Side-chain substitutions in a minibinder against ribosomal protein uL29

The surface covered by the binder was almost entirely helical, with aliphatic side chains set among acidic, basic and other polar ones. It belonged to large ribosomal subunit protein uL29 from Actinomycetota. Everything said here about structures and binding outcomes came from computational prediction, and none of it was measured.

Target sequence: MATKVTTTASDLDTASIVERLAEEKDRLFKLRLQNATGTLENTAGLRSARKEIARYETELRAREIEAAEALAQEQEEKA

Starting binder sequence, 77 residues: MSEEEKKRRKKELIKEIVEIMKKADRRYAERVKAAAEEHPNISADVLALLAFRIYERMSPEDKKRLIKALKEIAALE

Predicted structure:
């Protein structure tokens, strides 16, 4: 199901972002295979898949930083 | 569901997540298990981030089980 992204990645729980990222990577792989075999009729999907992957990876990286900071703060409070 | 039942269910779900992760990378999964024991208030989001590091090594079945477990923990929060 190809849905245009209107939902901000920051509004999704992390498990949903991970799931969607995996789906987009699978979609990109399939599109690249179709392109390499000459069966891809519409190449706009390649750009959109790469863009969505980048958005999800950026949000996950931001959350990793936030989680590391929160855990460091928690350890300081328990010192 | 009572607060005691939620805590027990969350511990069960974390154990399942660690077992899934052991299949993909035992040494890393042991570190995640230790972190979860050290941080009893660890959120579903942090658990998802830790599991994501090895997500692509997991079988399709284990990926589905992982996502389901993480979403169930999030629903308890």
């Amino acid at each position: 199901m190809a849905t245009k992204v209107t939902t901000t990645a920051s509004d999704l729980d992390t498990a949903s972002i991970v799931e969607r990222l995996a789906e987009e990577k699978d979609r990109l792989f399939k599109l690249r295979l179709q392109n390499a075999t000459g069966t891809l009729e519409n190449t706009a999907g390649l750009r959109s898949a790469r863009k969505e992957i980048a958005r999800y990876e950026t949000e996950l990286r931001a959350r990793e930083i936030e989680a590391a900071e929160a855990l460091a703060q928690e350890q300081e409070e328990k010192a | 569901m009572s607060e005691e039942e939620k805590k027990r269910r969350k511990k069960e779900l974390i154990k399942e997540i660690v077992e899934i992760m052991k299949k993909a990378d035992r040494r890393y999964a042991e570190r995640v298990k230790a972190a979860a024991e050290e941080h009893p208030n660890i959120s579903a989001d942090v658990l998802a981030l830790l599991a994501f590091r090895i997500y692509e090594r997991m079988s399709p079945e284990d990926k589905k089980r992982l996502i389901k477990a993480l979403k169930e923990i999030a629903a308890l929060e």

All mutations were made in the binder. Each candidate was built on the running best and compared with it, beginning with the starting design, which could not be placed on the target with confidence.

The first candidate had isoleucine in place of Phe52 in helix 3 and threonine in place of Ile67 in helix 4. It was predicted to bind worse. Both mutations reduced nonpolar bulk, but neither design had a reliable binding orientation, so contacts could not explain the difference. The starting design was retained.

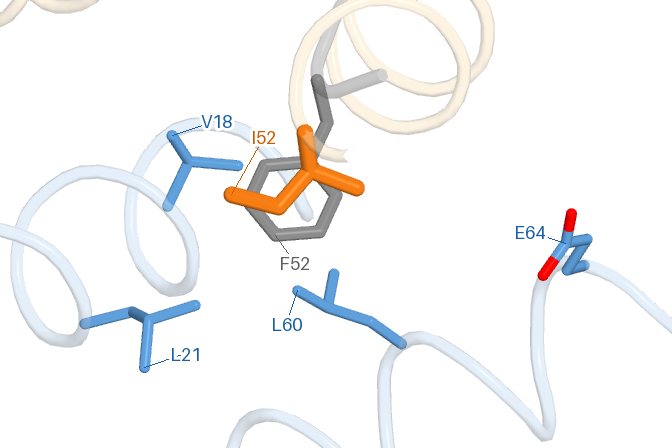
Isoleucine in place of binder Phe52, with target Val18, Leu21, Leu60 and Glu64; in the close-ups the old side chain is gray, the new one orange and the target's residues blue. Throughout, dashed lines are the polar contacts of just the one model drawn; the text goes by what most predictions agree on, which may be fewer bonds.

With lysine in place of Ala74 in helix 4, predicted binding was stronger. The binder now took up a defined position, with Lys74 resting against target Asp13. A long, positively charged side chain plausibly suited this acidic neighbor, although the modelled contact was simple packing rather than a salt bridge. This candidate became the running best.

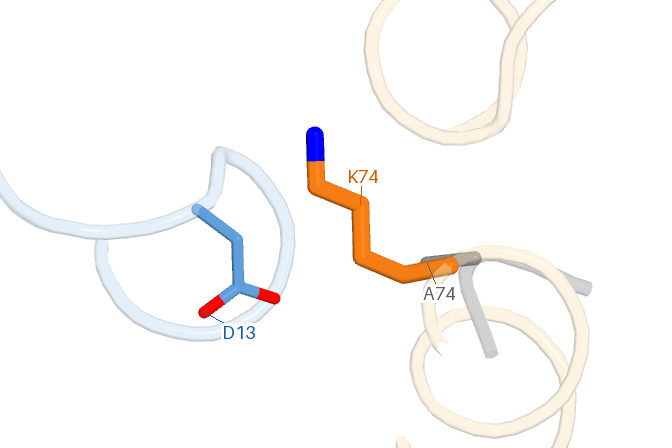
Lysine in place of binder Ala74, with target Asp13.

Glutamine in place of Leu49 in helix 3 gave a candidate expected to be a much weaker binder. The leucine had lain against target Thr14, Arg63 and Glu64, and without it the complex was no longer well defined. These neighbors are polar, but their carbon atoms offer a nonpolar surface that probably suited leucine better than an amide. Leu49 was kept.

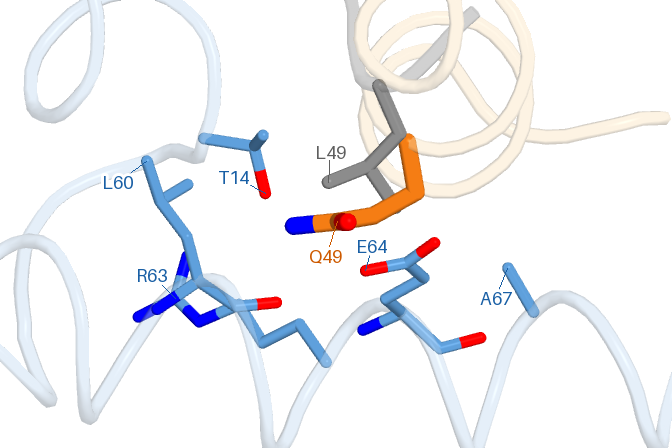
Glutamine in place of binder Leu49, with target Thr14, Leu60, Arg63, Glu64 and Ala67.

The next candidate carried arginine in place of Tyr55, also in helix 3, and predicted affinity decreased. The tyrosine had covered target Val18 and Ala22, whereas the mutant could not be positioned reliably. A broad aromatic ring seemed a better match for these small hydrophobic residues than a flexible, charged chain. The mutation was dropped.

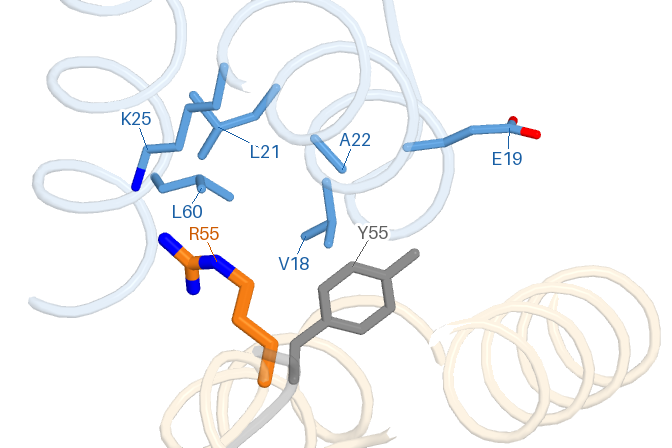
Arginine in place of binder Tyr55, with target Val18, Glu19, Leu21, Ala22, Lys25 and Leu60.

Glutamate in place of Lys15 in helix 1 left predicted binding essentially unchanged. Neither side chain made lasting contact with the target, which probably explained why reversing the charge mattered so little. The running best stayed as it was.

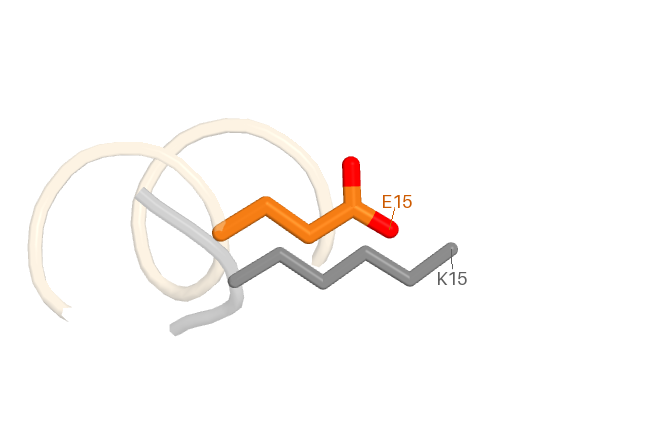
Glutamate in place of binder Lys15, with no target residue near enough to be drawn.

With methionine in place of Leu70 in helix 4, the modelled interface deteriorated. Leu70 had sat against target Ala15, and the methionine variant lacked a dependable placement. Both side chains are hydrophobic, so the compact, branched shape of leucine may have been what counted. Leucine was retained.

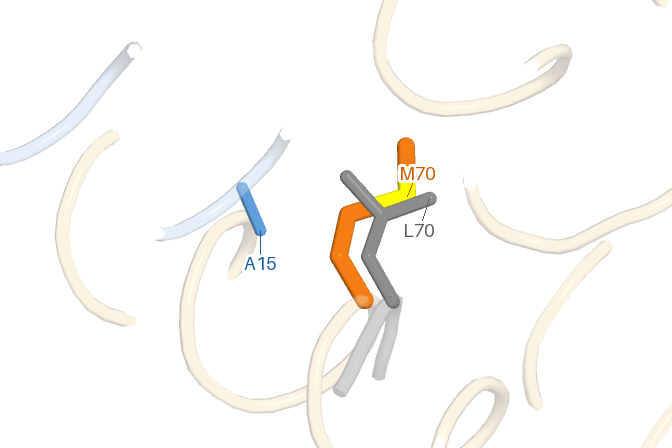
Methionine in place of binder Leu70, with target Ala15.

Another candidate combined leucine in place of Glu38 in helix 2 with leucine in place of Ile67. It was expected to be a weaker binder. Glu38 had only grazed target Gln75, while Ile67 had packed against target Ala15 and Glu19. The mutant's orientation was uncertain, and this comparison alone could not separate the two effects. Neither mutation was kept.

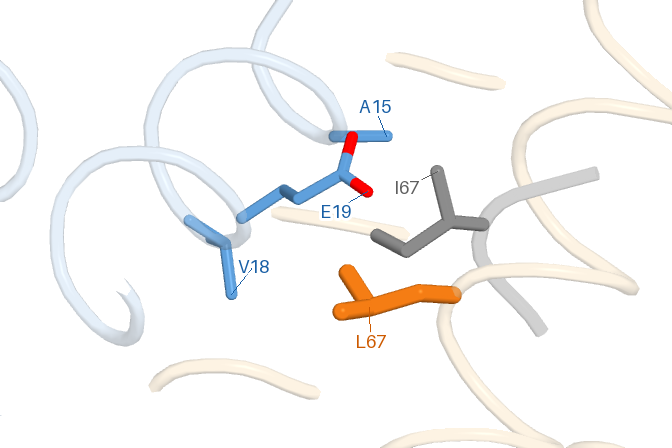
Leucine in place of binder Ile67, with target Ala15, Val18 and Glu19.

For glutamate in place of Leu49, predicted affinity decreased sharply. The packing against target Thr14, Arg63 and Glu64 gave way to a poorly determined complex. Glutamate might in principle have paired with the arginine, but it fared much as glutamine had, suggesting that loss of the hydrophobic side chain was the shared problem. It was discarded.

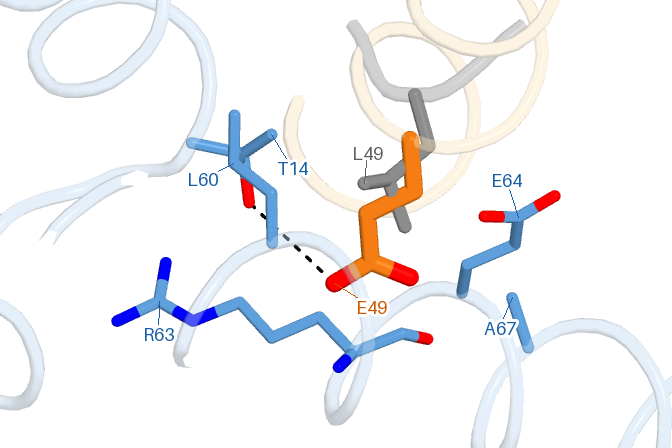
Glutamate in place of binder Leu49, with target Thr14, Leu60, Arg63, Glu64 and Ala67.

Leucine in place of Ile67 was then tried alone, and predicted binding was weaker. The isoleucine's contacts with target Ala15 and Glu19 again had no reliable counterpart, so this mutation could have accounted for the earlier double mutant's result. Because the two residues are isomers, the position of the branch probably determined the fit. Ile67 stayed.

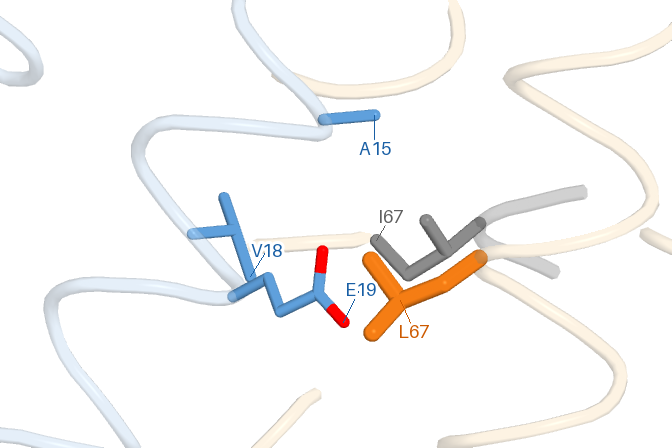
Leucine in place of binder Ile67, with target Ala15, Val18 and Glu19.

A candidate with arginine in place of Lys71 in helix 4 was predicted to bind worse. The lysine had formed a salt bridge with target Glu19, but no trustworthy arrangement emerged with arginine. Positive charge was apparently not enough, and the bulkier guanidinium group may have fitted poorly. The running best kept its lysine.

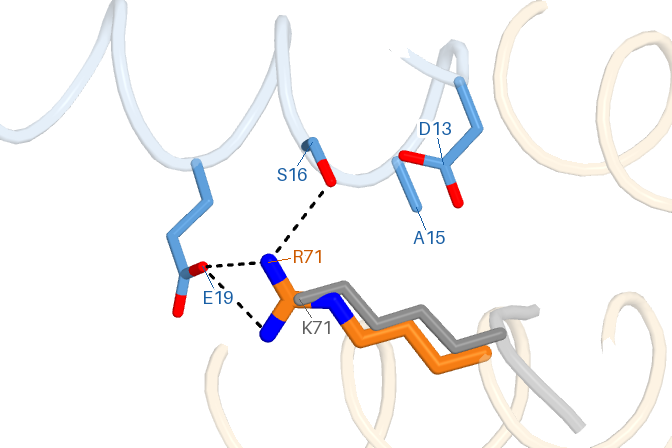
Arginine in place of binder Lys71, with target Asp13, Ala15, Ser16 and Glu19.

Tyrosine in place of Asp45 was paired with threonine in place of Leu49, both in helix 3. The modelled interface deteriorated severely. Asp45 had packed on target Thr14 and hydrogen-bonded to both its side chain and its backbone, a role suited to a short carboxylate near the start of a target helix. Leu49 had leaned on the same threonine. The mutant had no settled orientation, and either mutation could have been responsible. Both were rejected.

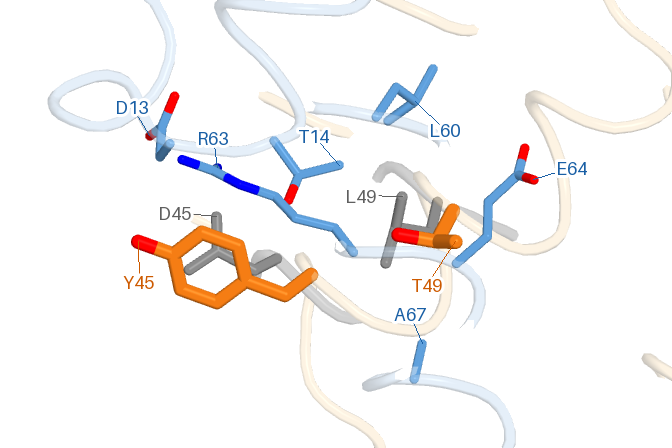
Tyrosine and threonine in place of binder Asp45 and Leu49, with target Asp13, Thr14, Leu60, Arg63, Glu64 and Ala67.

With arginine in place of Leu49 and tyrosine in place of Ile67, predicted binding was far weaker. The pair removed aliphatic packing against target Thr14, Arg63 and Glu64 in one helix and against target Ala15 and Glu19 in the other, leaving the binder's position unresolved. This agreed with the sensitivity of both sites, though their shares could not be told apart. The candidate was set aside.

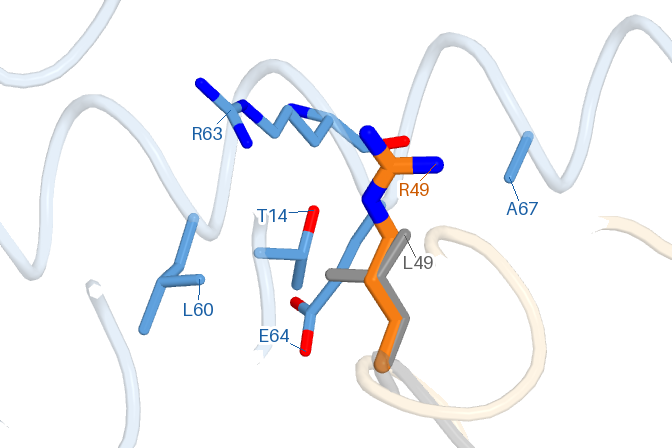
Arginine in place of binder Leu49, with the variant laid onto the earlier design's pose beside target Thr14, Leu60, Arg63, Glu64 and Ala67.

Tyrosine in place of Phe52 produced a candidate expected to be a stronger binder. The new ring covered the same hydrophobic patch as the old one, formed by target Val18, Leu21 and Leu60, while binder Ala48 lost contact with target Ala15. No hydrogen bond to the target appeared for the added hydroxyl, so the contacts did not explain the gain. Tyr52 joined Lys74 in the running best.

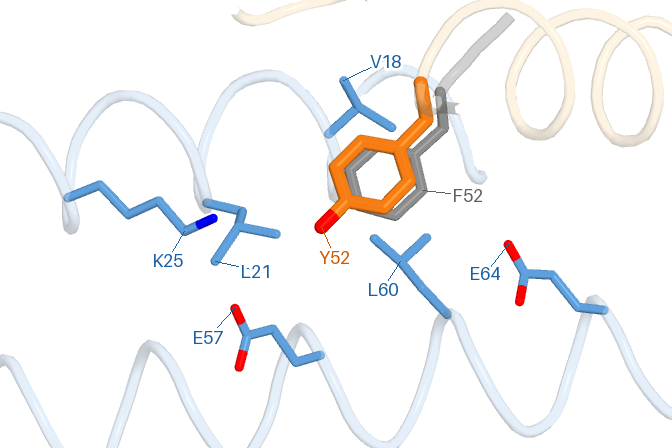
Tyrosine in place of binder Phe52, with target Val18, Leu21, Lys25, Glu57, Leu60 and Glu64.

The following candidate had phenylalanine in place of Leu50 and lysine in place of Arg53, both in helix 3. Predicted affinity increased. Arg53 had only brushed target Glu64, whereas Lys53 formed a salt bridge with it. Leu50 had made no persistent contact, and Phe50 lightly touched target Leu71. Elsewhere, binder His39, in a loop, gained packing on target Leu71 and a hydrogen bond to target Glu74, and binder Ala48 regained target Ala15. The charge pair and the wider contact may both have helped, but neither mutation was tested alone. Both were carried forward.

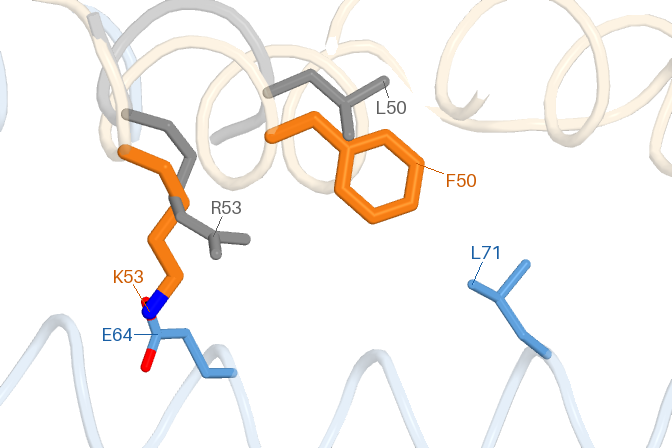
Lysine and phenylalanine in place of binder Arg53 and Leu50, with target Glu64 and Leu71.

Methionine in place of Glu38 made no appreciable difference to predicted affinity. The glutamate's hydrogen bond to target Gln75, present in the running best by this stage, was lost, while the bond from the binder backbone to target Lys78 persisted. The side-chain bond therefore appeared dispensable. The mutation was not adopted.

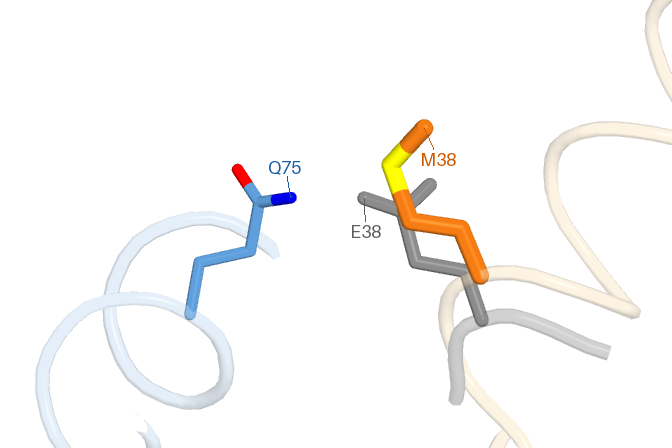
Methionine in place of binder Glu38, with target Gln75.

With alanine in place of Met21 in helix 1, the candidate was predicted to bind about as well. Neither residue engaged the target consistently. Binder Phe50 settled onto target Leu71, while binder Ala48 lost target Ala15 and binder Glu56 lost its salt bridge with target Lys25. These indirect shifts may have been minor or may have offset one another. Met21 remained.

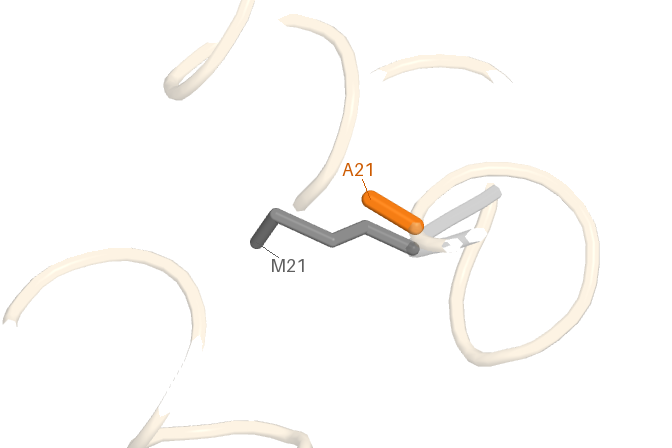
Alanine in place of binder Met21, with no target residue near enough to be drawn.

Valine in place of Tyr55 gave a candidate predicted to bind much worse. Valine made no stable contact where the ring had covered target Val18 and Ala22. Binder Ile67 shifted from target Ala15 to Val18, and binder His39 lost its contacts with target Leu71 and Glu74. Together with the arginine result, this suggested that the site needed the reach and flat face of a ring. Tyr55 was kept.

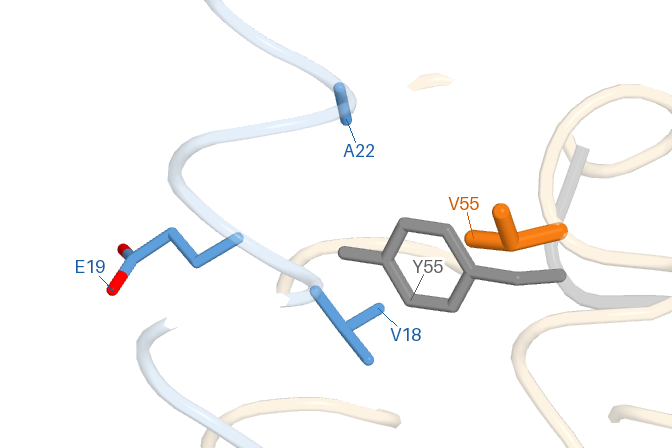
Valine in place of binder Tyr55, with target Val18, Glu19 and Ala22.

The best design overall thus carried Phe50, Tyr52, Lys53 and Lys74. It was expected to be a far stronger binder than the start, and its interface was modelled with confidence, although Lys74 was no longer among its steady contacts.

Final binder sequence: MSEEEKKRRKKELIKEIVEIMKKADRRYAERVKAAAEEHPNISADVLALFAYKIYERMSPEDKKRLIKALKEIKALE

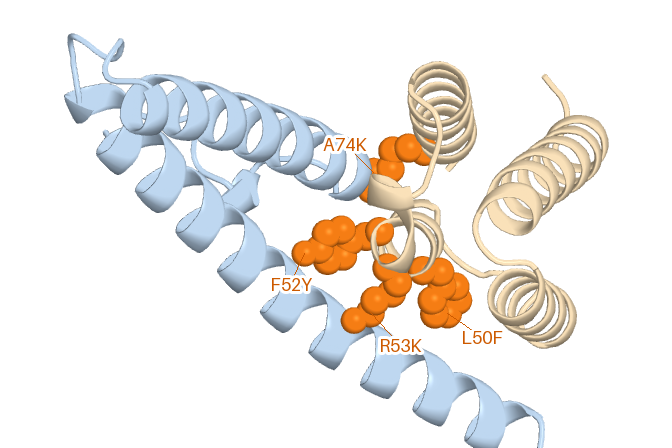
The whole final complex, with the target pale blue, the binder pale orange and the side chains that differ from the start as orange spheres.

For this target, the predictions favored an interface carried by binder helices 3 and 4. Tyrosines at binder positions 52 and 55 covered the hydrophobic surface of target Val18, Leu21, Ala22 and Leu60. Branched aliphatic residues were preferred nearby: Leu49 against target Thr14, Arg63 and Glu64, and Ile67 and Leu70 against target Ala15. Around this packing, binder Lys53, Glu56 and Lys71 paired with target Glu64, Lys25 and Glu19, respectively, while binder Asp45 and His39 hydrogen-bonded to target Thr14 and Glu74. Of these polar residues, only Lys71 was mutated alone. Binder positions 15, 21 and 38 tolerated the single mutations tried. The predictions argued against polar or charged residues at binder position 49, against giving up the ring at 55, and against even the conservative exchanges tested at 67, 70 and 71.